Engineer: A phenylalanine near the N-terminus stands out in this site. It belongs to our target, a bacterial HigA-family addiction module antidote protein, and the binder is an antibody Fv.

Target: MQMFDPPHPGEILKEMYLKPLNISVTAFAENIGVRRATVSSLINKKSSITPMMAVRLGKALKTTPDLWLGLQMEYDLWQIKQETRNNKAIENINTLIA

Starting design: VH: QVQLQESGPGLVKPSETLSLTCTVSGYSITDDSGWNWIRQPFGKGLEWMGYINKYGNAYFNPSLKNRVTISRDTSKNQFSLKLSSVTAADTAVYYCARSDSSGALGYWGQGTTVTVSS VL: DIQMTQSPSSLSASVGDRVTITCRASQDIRPLLNWYQQKPGKAPKLLIYYARALESGVPSRFSGSGSGTDYTFTISSLQPEDIATYFCQQVFFYPPTFGGGTKLEIK

Here is the predicted structure of the unmutated complex.
Amino acid sequence: MQMFDPPHPGEILKEMYLKPLNISVTAFAENIGVRRATVSSLINKKSSITPMMAVRLGKALKTTPDLWLGLQMEYDLWQIKQETRNNKAIENINTLIA
Amino acid sequence: QVQLQESGPGLVKPSETLSLTCTVSGYSITDDSGWNWIRQPFGKGLEWMGYINKYGNAYFNPSLKNRVTISRDTSKNQFSLKLSSVTAADTAVYYCARSDSSGALGYWGQGTTVTVSS
Amino acid sequence: DIQMTQSPSSLSASVGDRVTITCRASQDIRPLLNWYQQKPGKAPKLLIYYARALESGVPSRFSGSGSGTDYTFTISSLQPEDIATYFCQQVFFYPPTFGGGTKLEIK
Repeated sequence: MQMFDPPHPGEILKEMYLKPLNISVTAFAENIGVRRATVSSLINKKSSITPMMAVRLGKALKTTPDLWLGLQMEYDLWQIKQETRNNKAIENINTLIA
Repeated sequence: QVQLQESGPGLVKPSETLSLTCTVSGYSITDDSGWNWIRQPFGKGLEWMGYINKYGNAYFNPSLKNRVTISRDTSKNQFSLKLSSVTAADTAVYYCARSDSSGALGYWGQGTTVTVSS
Repeated sequence: DIQMTQSPSSLSASVGDRVTITCRASQDIRPLLNWYQQKPGKAPKLLIYYARALESGVPSRFSGSGSGTDYTFTISSLQPEDIATYFCQQVFFYPPTFGGGTKLEIK
């Protein structure tokens, strides 16, 4: 299954959850027990979803933690694909499993 | 404000290459956006043809198989479409459009009609 | 490719009616779905992204909902200027694909 150009999970948090709930960054941070700056960094795409943050988001938003970690993984894999396109070091790795 | 404008010939002969350019103003094509080509045959649906991203990496609809090239000229703030070996089935309105991180196409050119005919 | 099945293909309604259009994806697209309005002779215009987020400047009578494979677009009170064809688009899987469109007419 190939995702195409996935959004950063902070963008998903902002646009699909915080905006519809009409909740401020400050109020959301207080609810999940983190600093406002932590949430701000995430929604501005400056930081990644950690496992602990995935648990906090899962509880607050009635999702699984797996949703958030999966979004982060898909985003990271797409970013590295763009940065390493035509990378000979990666292309030269031998497949060892038949 | 961001504006996109398609330019190119409106008539292309079968088997030749369709070539279009999209000129972008109000925004740099090297900023964090995708630069897309979409086409629409008359009275029909929309087909994503491909895009070029801020890294200069291009991706194409597999249904167009090796016929599509998308490139950019950052000094002119333009990106371009080439579609080779055209047939009457390629007659359509062609749009350029800008996508953001959501994948949504928030800014569109007005469209240009390309007819493939002898 | 992901099939986007949009229904109905055409629809007639009166001013003031509630209008509902659906899109069904052949696989879970994790609400990475957009809705566009296209008036005759014009380029499509983005109305909704992420299944339910309204684009800036779009009237609040437009809304979207859904998750997984099933998505709904609603006009709460149809206005004369809403005559258009409406398209959904999934952007989760490569390549991005559009629904077949719903042509909306006013009775």

Analyst: That is F4, which lies between the antibody's heavy and light chains. I mark those H: and L:, leave target residues unprefixed, and number each chain sequentially. Every structure here, and every gain, loss or tie, is computed rather than measured. Each variant is compared with the template, the best design so far.

Engineer: In CDR-H2, H:N57 hydrogen-bonds to the side chain and backbone of Q82 and rests against R85. Should I expect H:N57→E to leave binding intact, or change it?

Analyst: Expect a large change for the worse. The variant has no reliable modelled pose, so its contacts are unknown. Glutamate might seem to suit R85, but it is longer and cannot donate hydrogen bonds, which probably spoils the fit with Q82.

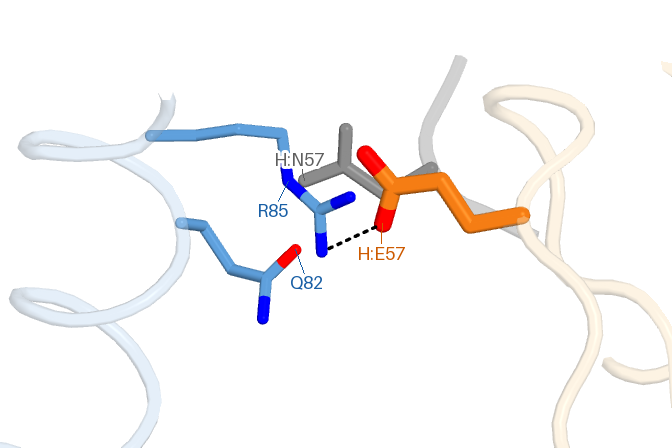
H:N57→E beside Q82 and R85, with the old side chain gray, the new one orange and target residues blue. Throughout, dashed lines are the polar contacts of just the one model drawn; the text follows the consensus of the predictions, so the two can differ.

Engineer: Nearby, H:Y59 lies against F4, W78 and Q82, and hydrogen-bonds to Q82. Does H:Y59→F strengthen predicted binding?

Analyst: No, it gets weaker, and the binder's placement becomes uncertain. Phenylalanine keeps the ring and removes only the hydroxyl, suggesting that the bond to Q82 matters.

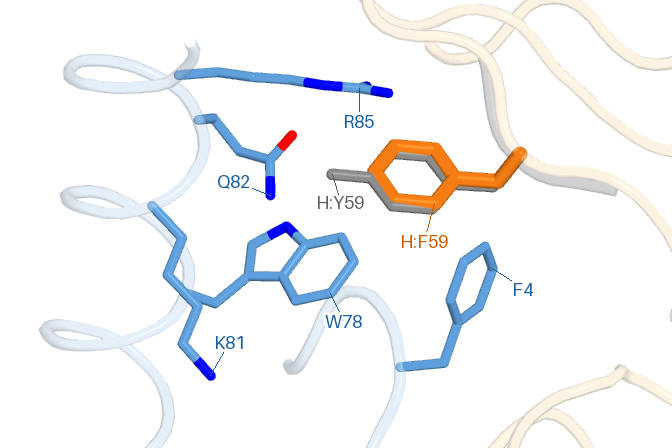
H:Y59→F with F4, W78 and Q82.

Engineer: In the same loop, H:Y55 hydrogen-bonds to Q79 and touches Q82, while H:A58 grazes R85. Does H:Y55→N with H:A58→T improve binding, or is it a liability?

Analyst: It's a predicted liability, with no dependable structure. Asparagine may fall short of Q79, or branched threonine may crowd the loop, but their effects can't be separated.

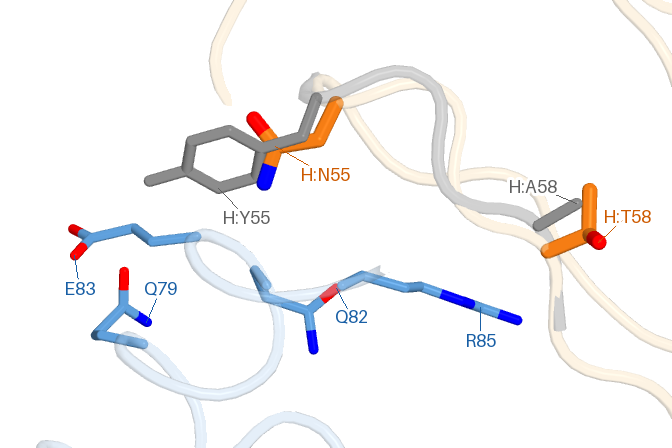
H:Y55→N and H:A58→T near Q79, Q82 and R85.

Engineer: H:Y51, also in CDR-H2, contacts F4 and D5 and hydrogen-bonds to D5. Does H:Y51→H make the binder stickier?

Analyst: No, it is predicted to be less sticky, and its pose is unresolved. The smaller histidine ring probably can't both cover F4 and reach D5.

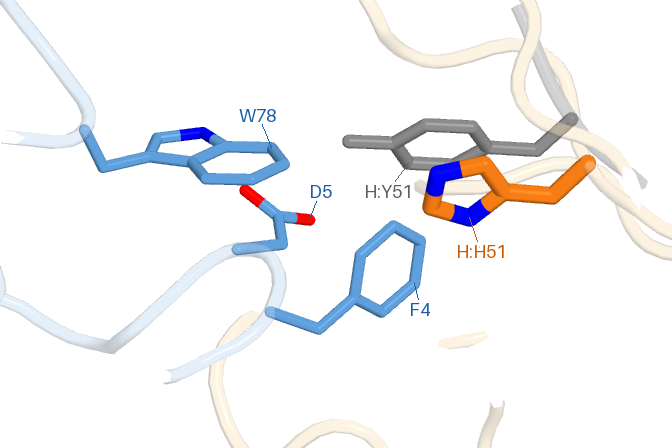
H:Y51→H with F4, D5 and W78.

Engineer: In CDR-L3, L:P96 also sits against F4. Rate L:P96→G: helps, hurts, or neutral?

Analyst: Neutral, by the prediction, so the template stays. Glycine makes no lasting target contact, and the backbone hydrogen bond between L:Y94 and Q2 goes too. Those contacts appear dispensable here.

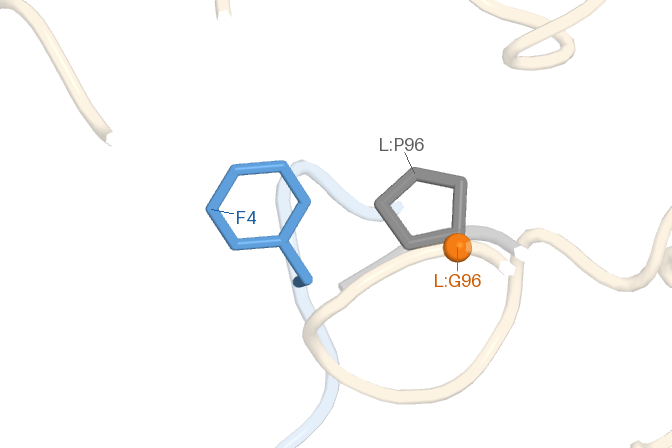
L:P96→G beside F4.

Engineer: The framework residue L:Y49 leans on E15 and hydrogen-bonds to it. Should I expect L:Y49→N to leave binding intact, or change it?

Analyst: Expect it to stay about intact, though the substitution isn't carried forward. The shorter asparagine has no consistent contact with the target. Water may satisfy E15 about as well as the tyrosine does.

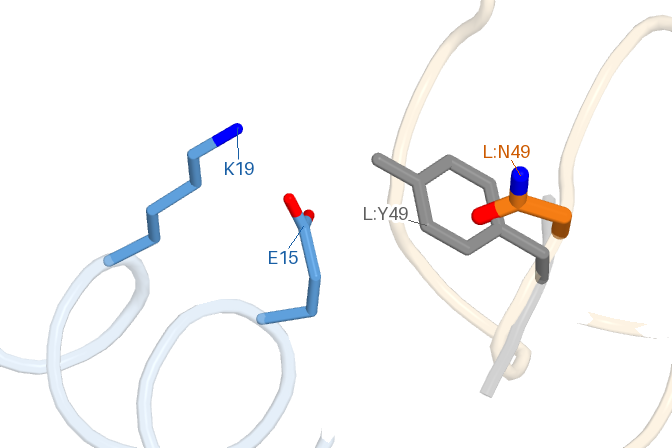
L:Y49→N near E15 and K19.

Engineer: Back to H:Y51, on F4 and D5, and H:A58, just brushing R85. Does H:Y51→T with H:A58→G strengthen binding?

Analyst: No, computed binding gets weaker, without a trustworthy pose. Threonine, like histidine, lacks tyrosine's reach, but glycine could also loosen the loop, so either may be responsible.

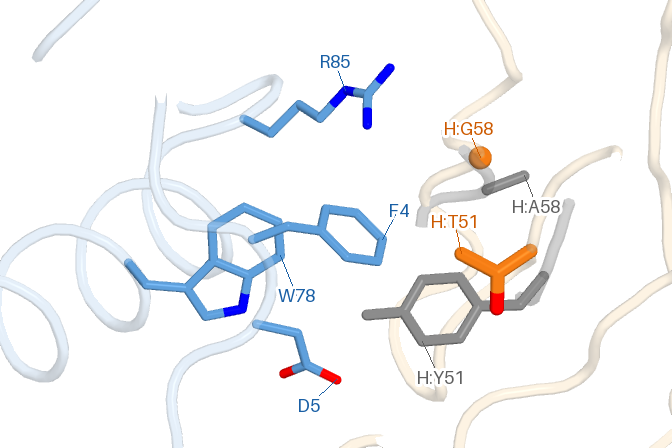
H:Y51→T and H:A58→G with F4, D5, W78 and R85.

Engineer: In CDR-L2, L:Y50 nestles against P7 and the helix residues E11, I12, E15 and M16. Does L:Y50→R improve binding, or is it a liability?

Analyst: It's a severe liability in the prediction, and no convincing arrangement emerges. The glutamates make a positive charge look attractive, but P7, I12 and M16 offer a nonpolar surface that likely prefers a broad ring.

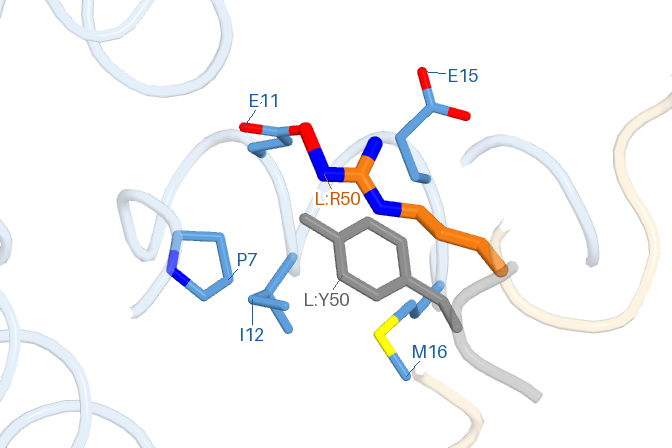
L:Y50→R among P7, E11, I12, E15 and M16.

Engineer: Take that same tyrosine, between P7 and the helix. Does L:Y50→V make the binder stickier?

Analyst: No, less sticky as modelled, again with uncertain geometry. Valine is nonpolar but probably too small to span the patch. Together with arginine, it suggests that both shape and chemistry count.

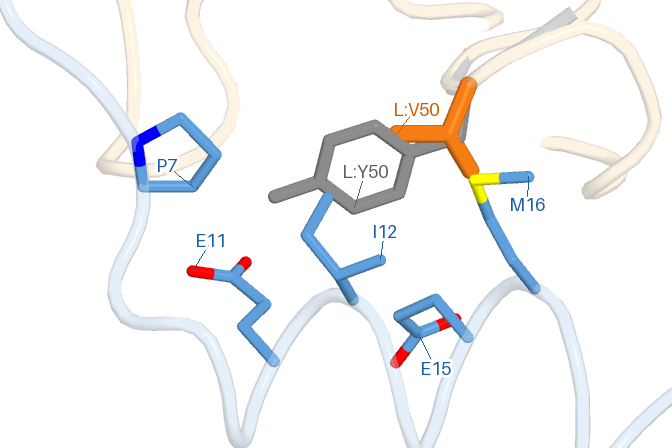
L:Y50→V among P7, E11, I12, E15 and M16.

Engineer: The template still has H:N57 bonded to Q82 and touching R85. Rate H:N57→K: helps, hurts, or neutral?

Analyst: It hurts predicted binding, and the lysine can't be placed reliably. Since both charges fare worse, a compact, neutral amide seems better suited to Q82.

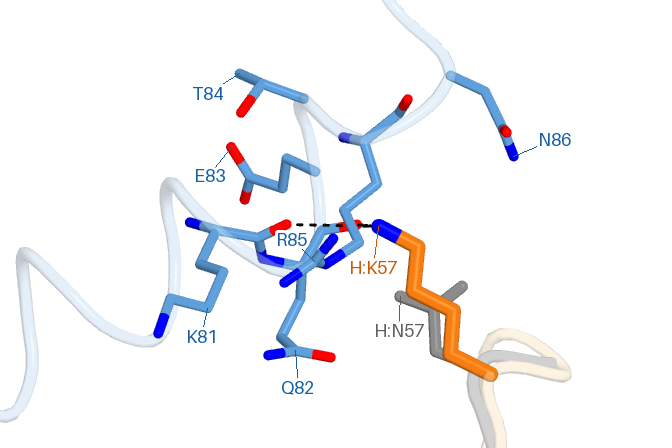
H:N57→K near K81, Q82, E83 and R85.

Engineer: In CDR-L3, L:Y94 touches F4 and shares a backbone hydrogen bond with Q2. Should I expect L:Y94→N to leave binding intact, or change it?

Analyst: Expect a change for the better, and this becomes the template. Asparagine still meets F4, although the Q2 bond is lost and L:P31 eases away from M16. The contacts don't explain the gain.

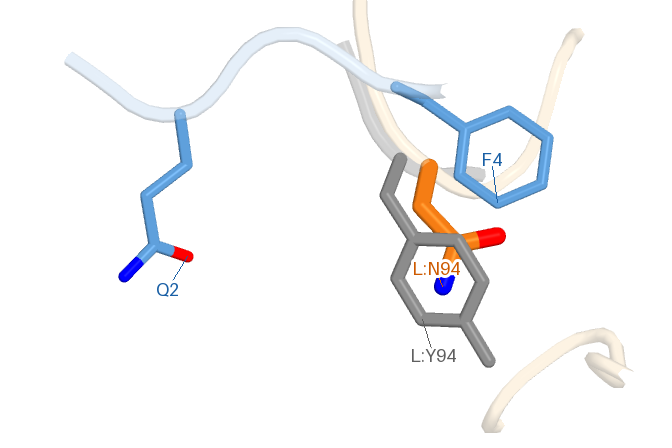
L:Y94→N with Q2 and F4.

Engineer: With L:N94 now against F4, does L:N94→D strengthen binding?

Analyst: No, predicted binding gets weaker, so asparagine stays. Aspartate also touches F4 and has nearly the same shape. The likely cost is a negative charge partly shielded from water beside a nonpolar ring.

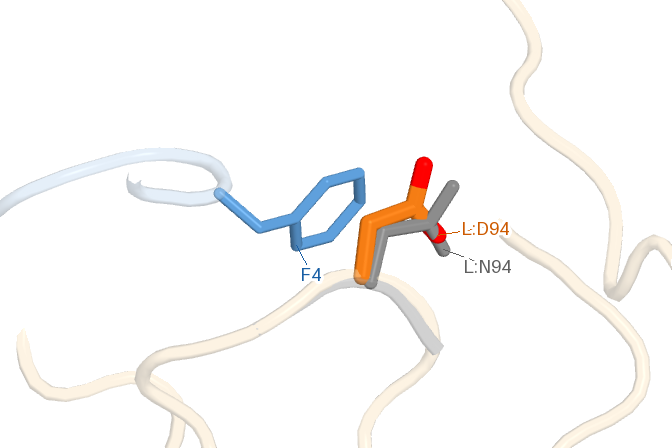
L:N94→D beside F4.

Engineer: In CDR-L1, L:P31 now only skims M16. Does L:P31→F improve binding, or is it a liability?

Analyst: It improves computed binding and joins the template. The ring reaches I12 and M16, and L:Y50 settles against P7 again, while H:N57 loses its bond to the Q82 backbone. Covering more nonpolar surface plausibly outweighs that loss.

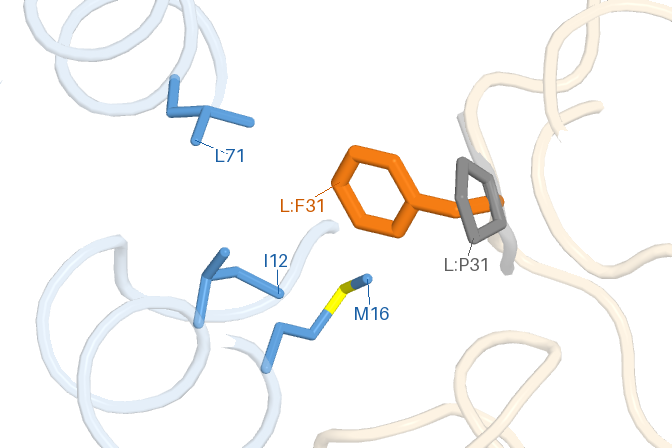
L:P31→F with I12, M16 and L71.

Engineer: In CDR-L3, L:F92 contacts M3 and forms a backbone-to-backbone hydrogen bond with F4. Does L:F92→A make the binder stickier?

Analyst: Yes, stickier in the prediction, so it is kept. The backbone bond survives. Alanine gives up M3, but L:R30 now meets M3 and L:F93 meets Q2 and M3, while L:F31 slips off I12. Removing bulk may let the target's N-terminal segment settle against neighboring binder residues.

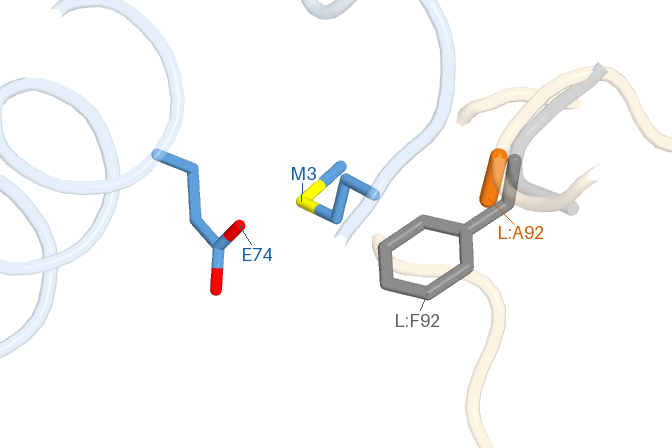
L:F92→A near M3 and E74.

Engineer: L:L32 in CDR-L1 touches M3 and P7, while L:A53 in CDR-L2 has no persistent target contact. Rate L:L32→F with L:A53→V: helps, hurts, or neutral?

Analyst: The pair helps predicted binding, and both enter the template. L:F32 keeps M3 and P7 and adds L71, while L:V53 reaches M16. L:F31 regains I12 and picks up L71, though L:R30 leaves M3. Fuller hydrophobic packing is the likely reason, but neither substitution can be credited alone.

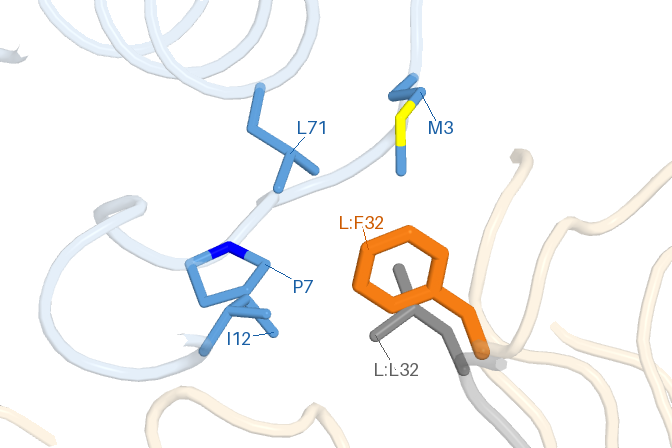
L:L32→F with M3, P7, I12 and L71.

Engineer: Which design comes out best overall?

Analyst: The one carrying L:P31→F, L:L32→F, L:A53→V, L:F92→A and L:Y94→N, with the heavy chain unchanged. It is predicted to bind far better than the start, and its interface is modelled with confidence.

Final design: VH: QVQLQESGPGLVKPSETLSLTCTVSGYSITDDSGWNWIRQPFGKGLEWMGYINKYGNAYFNPSLKNRVTISRDTSKNQFSLKLSSVTAADTAVYYCARSDSSGALGYWGQGTTVTVSS VL: DIQMTQSPSSLSASVGDRVTITCRASQDIRFFLNWYQQKPGKAPKLLIYYARVLESGVPSRFSGSGSGTDYTFTISSLQPEDIATYFCQQVAFNPPTFGGGTKLEIK

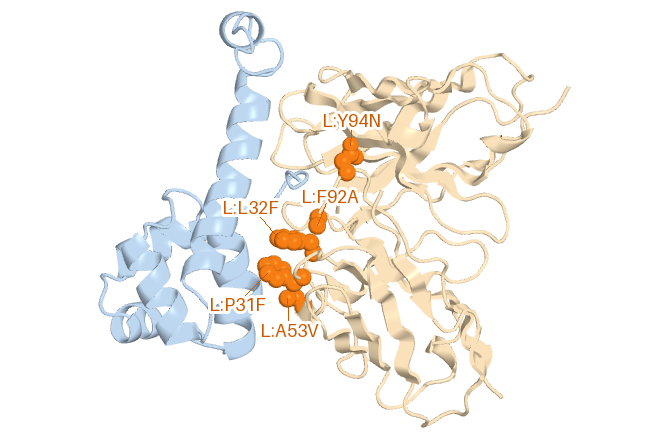
The whole final complex, with the target pale blue, the binder pale orange and side chains that differ from the start as orange spheres.

Engineer: So what does this target want from a binder?

Analyst: Around F4, the predictions favor keeping the tyrosines H:Y51 and H:Y59, which combine ring contact with hydrogen bonds to D5 and Q82, respectively. Beside Q82 they favor a short, neutral amide at H:N57. H:Y55 bonds to Q79, though the evidence for keeping it comes from a paired substitution. The final model also has H:W48 against F4, a salt bridge from H:D32 to K45 and a hydrogen bond from H:S101 to E11, all untested by substitution.

On the nonpolar surface formed by M3, P7, I12, M16 and L71, they favor aromatic rings at L:Y50 and L:F31, along with the pair L:F32 and L:V53. Bigger isn't always better, since CDR-L3 does better with the small L:A92, which keeps its backbone bond to F4, and the neutral L:N94. L:Y49 and L:P96 each tolerate a smaller residue without gain.

The predictions argue against either charge at H:N57, a negative charge at L:N94, arginine or valine at L:Y50, and trimming the tyrosines that flank F4. A nearby opposite charge on the target is not reason enough to give up a side chain that already fits.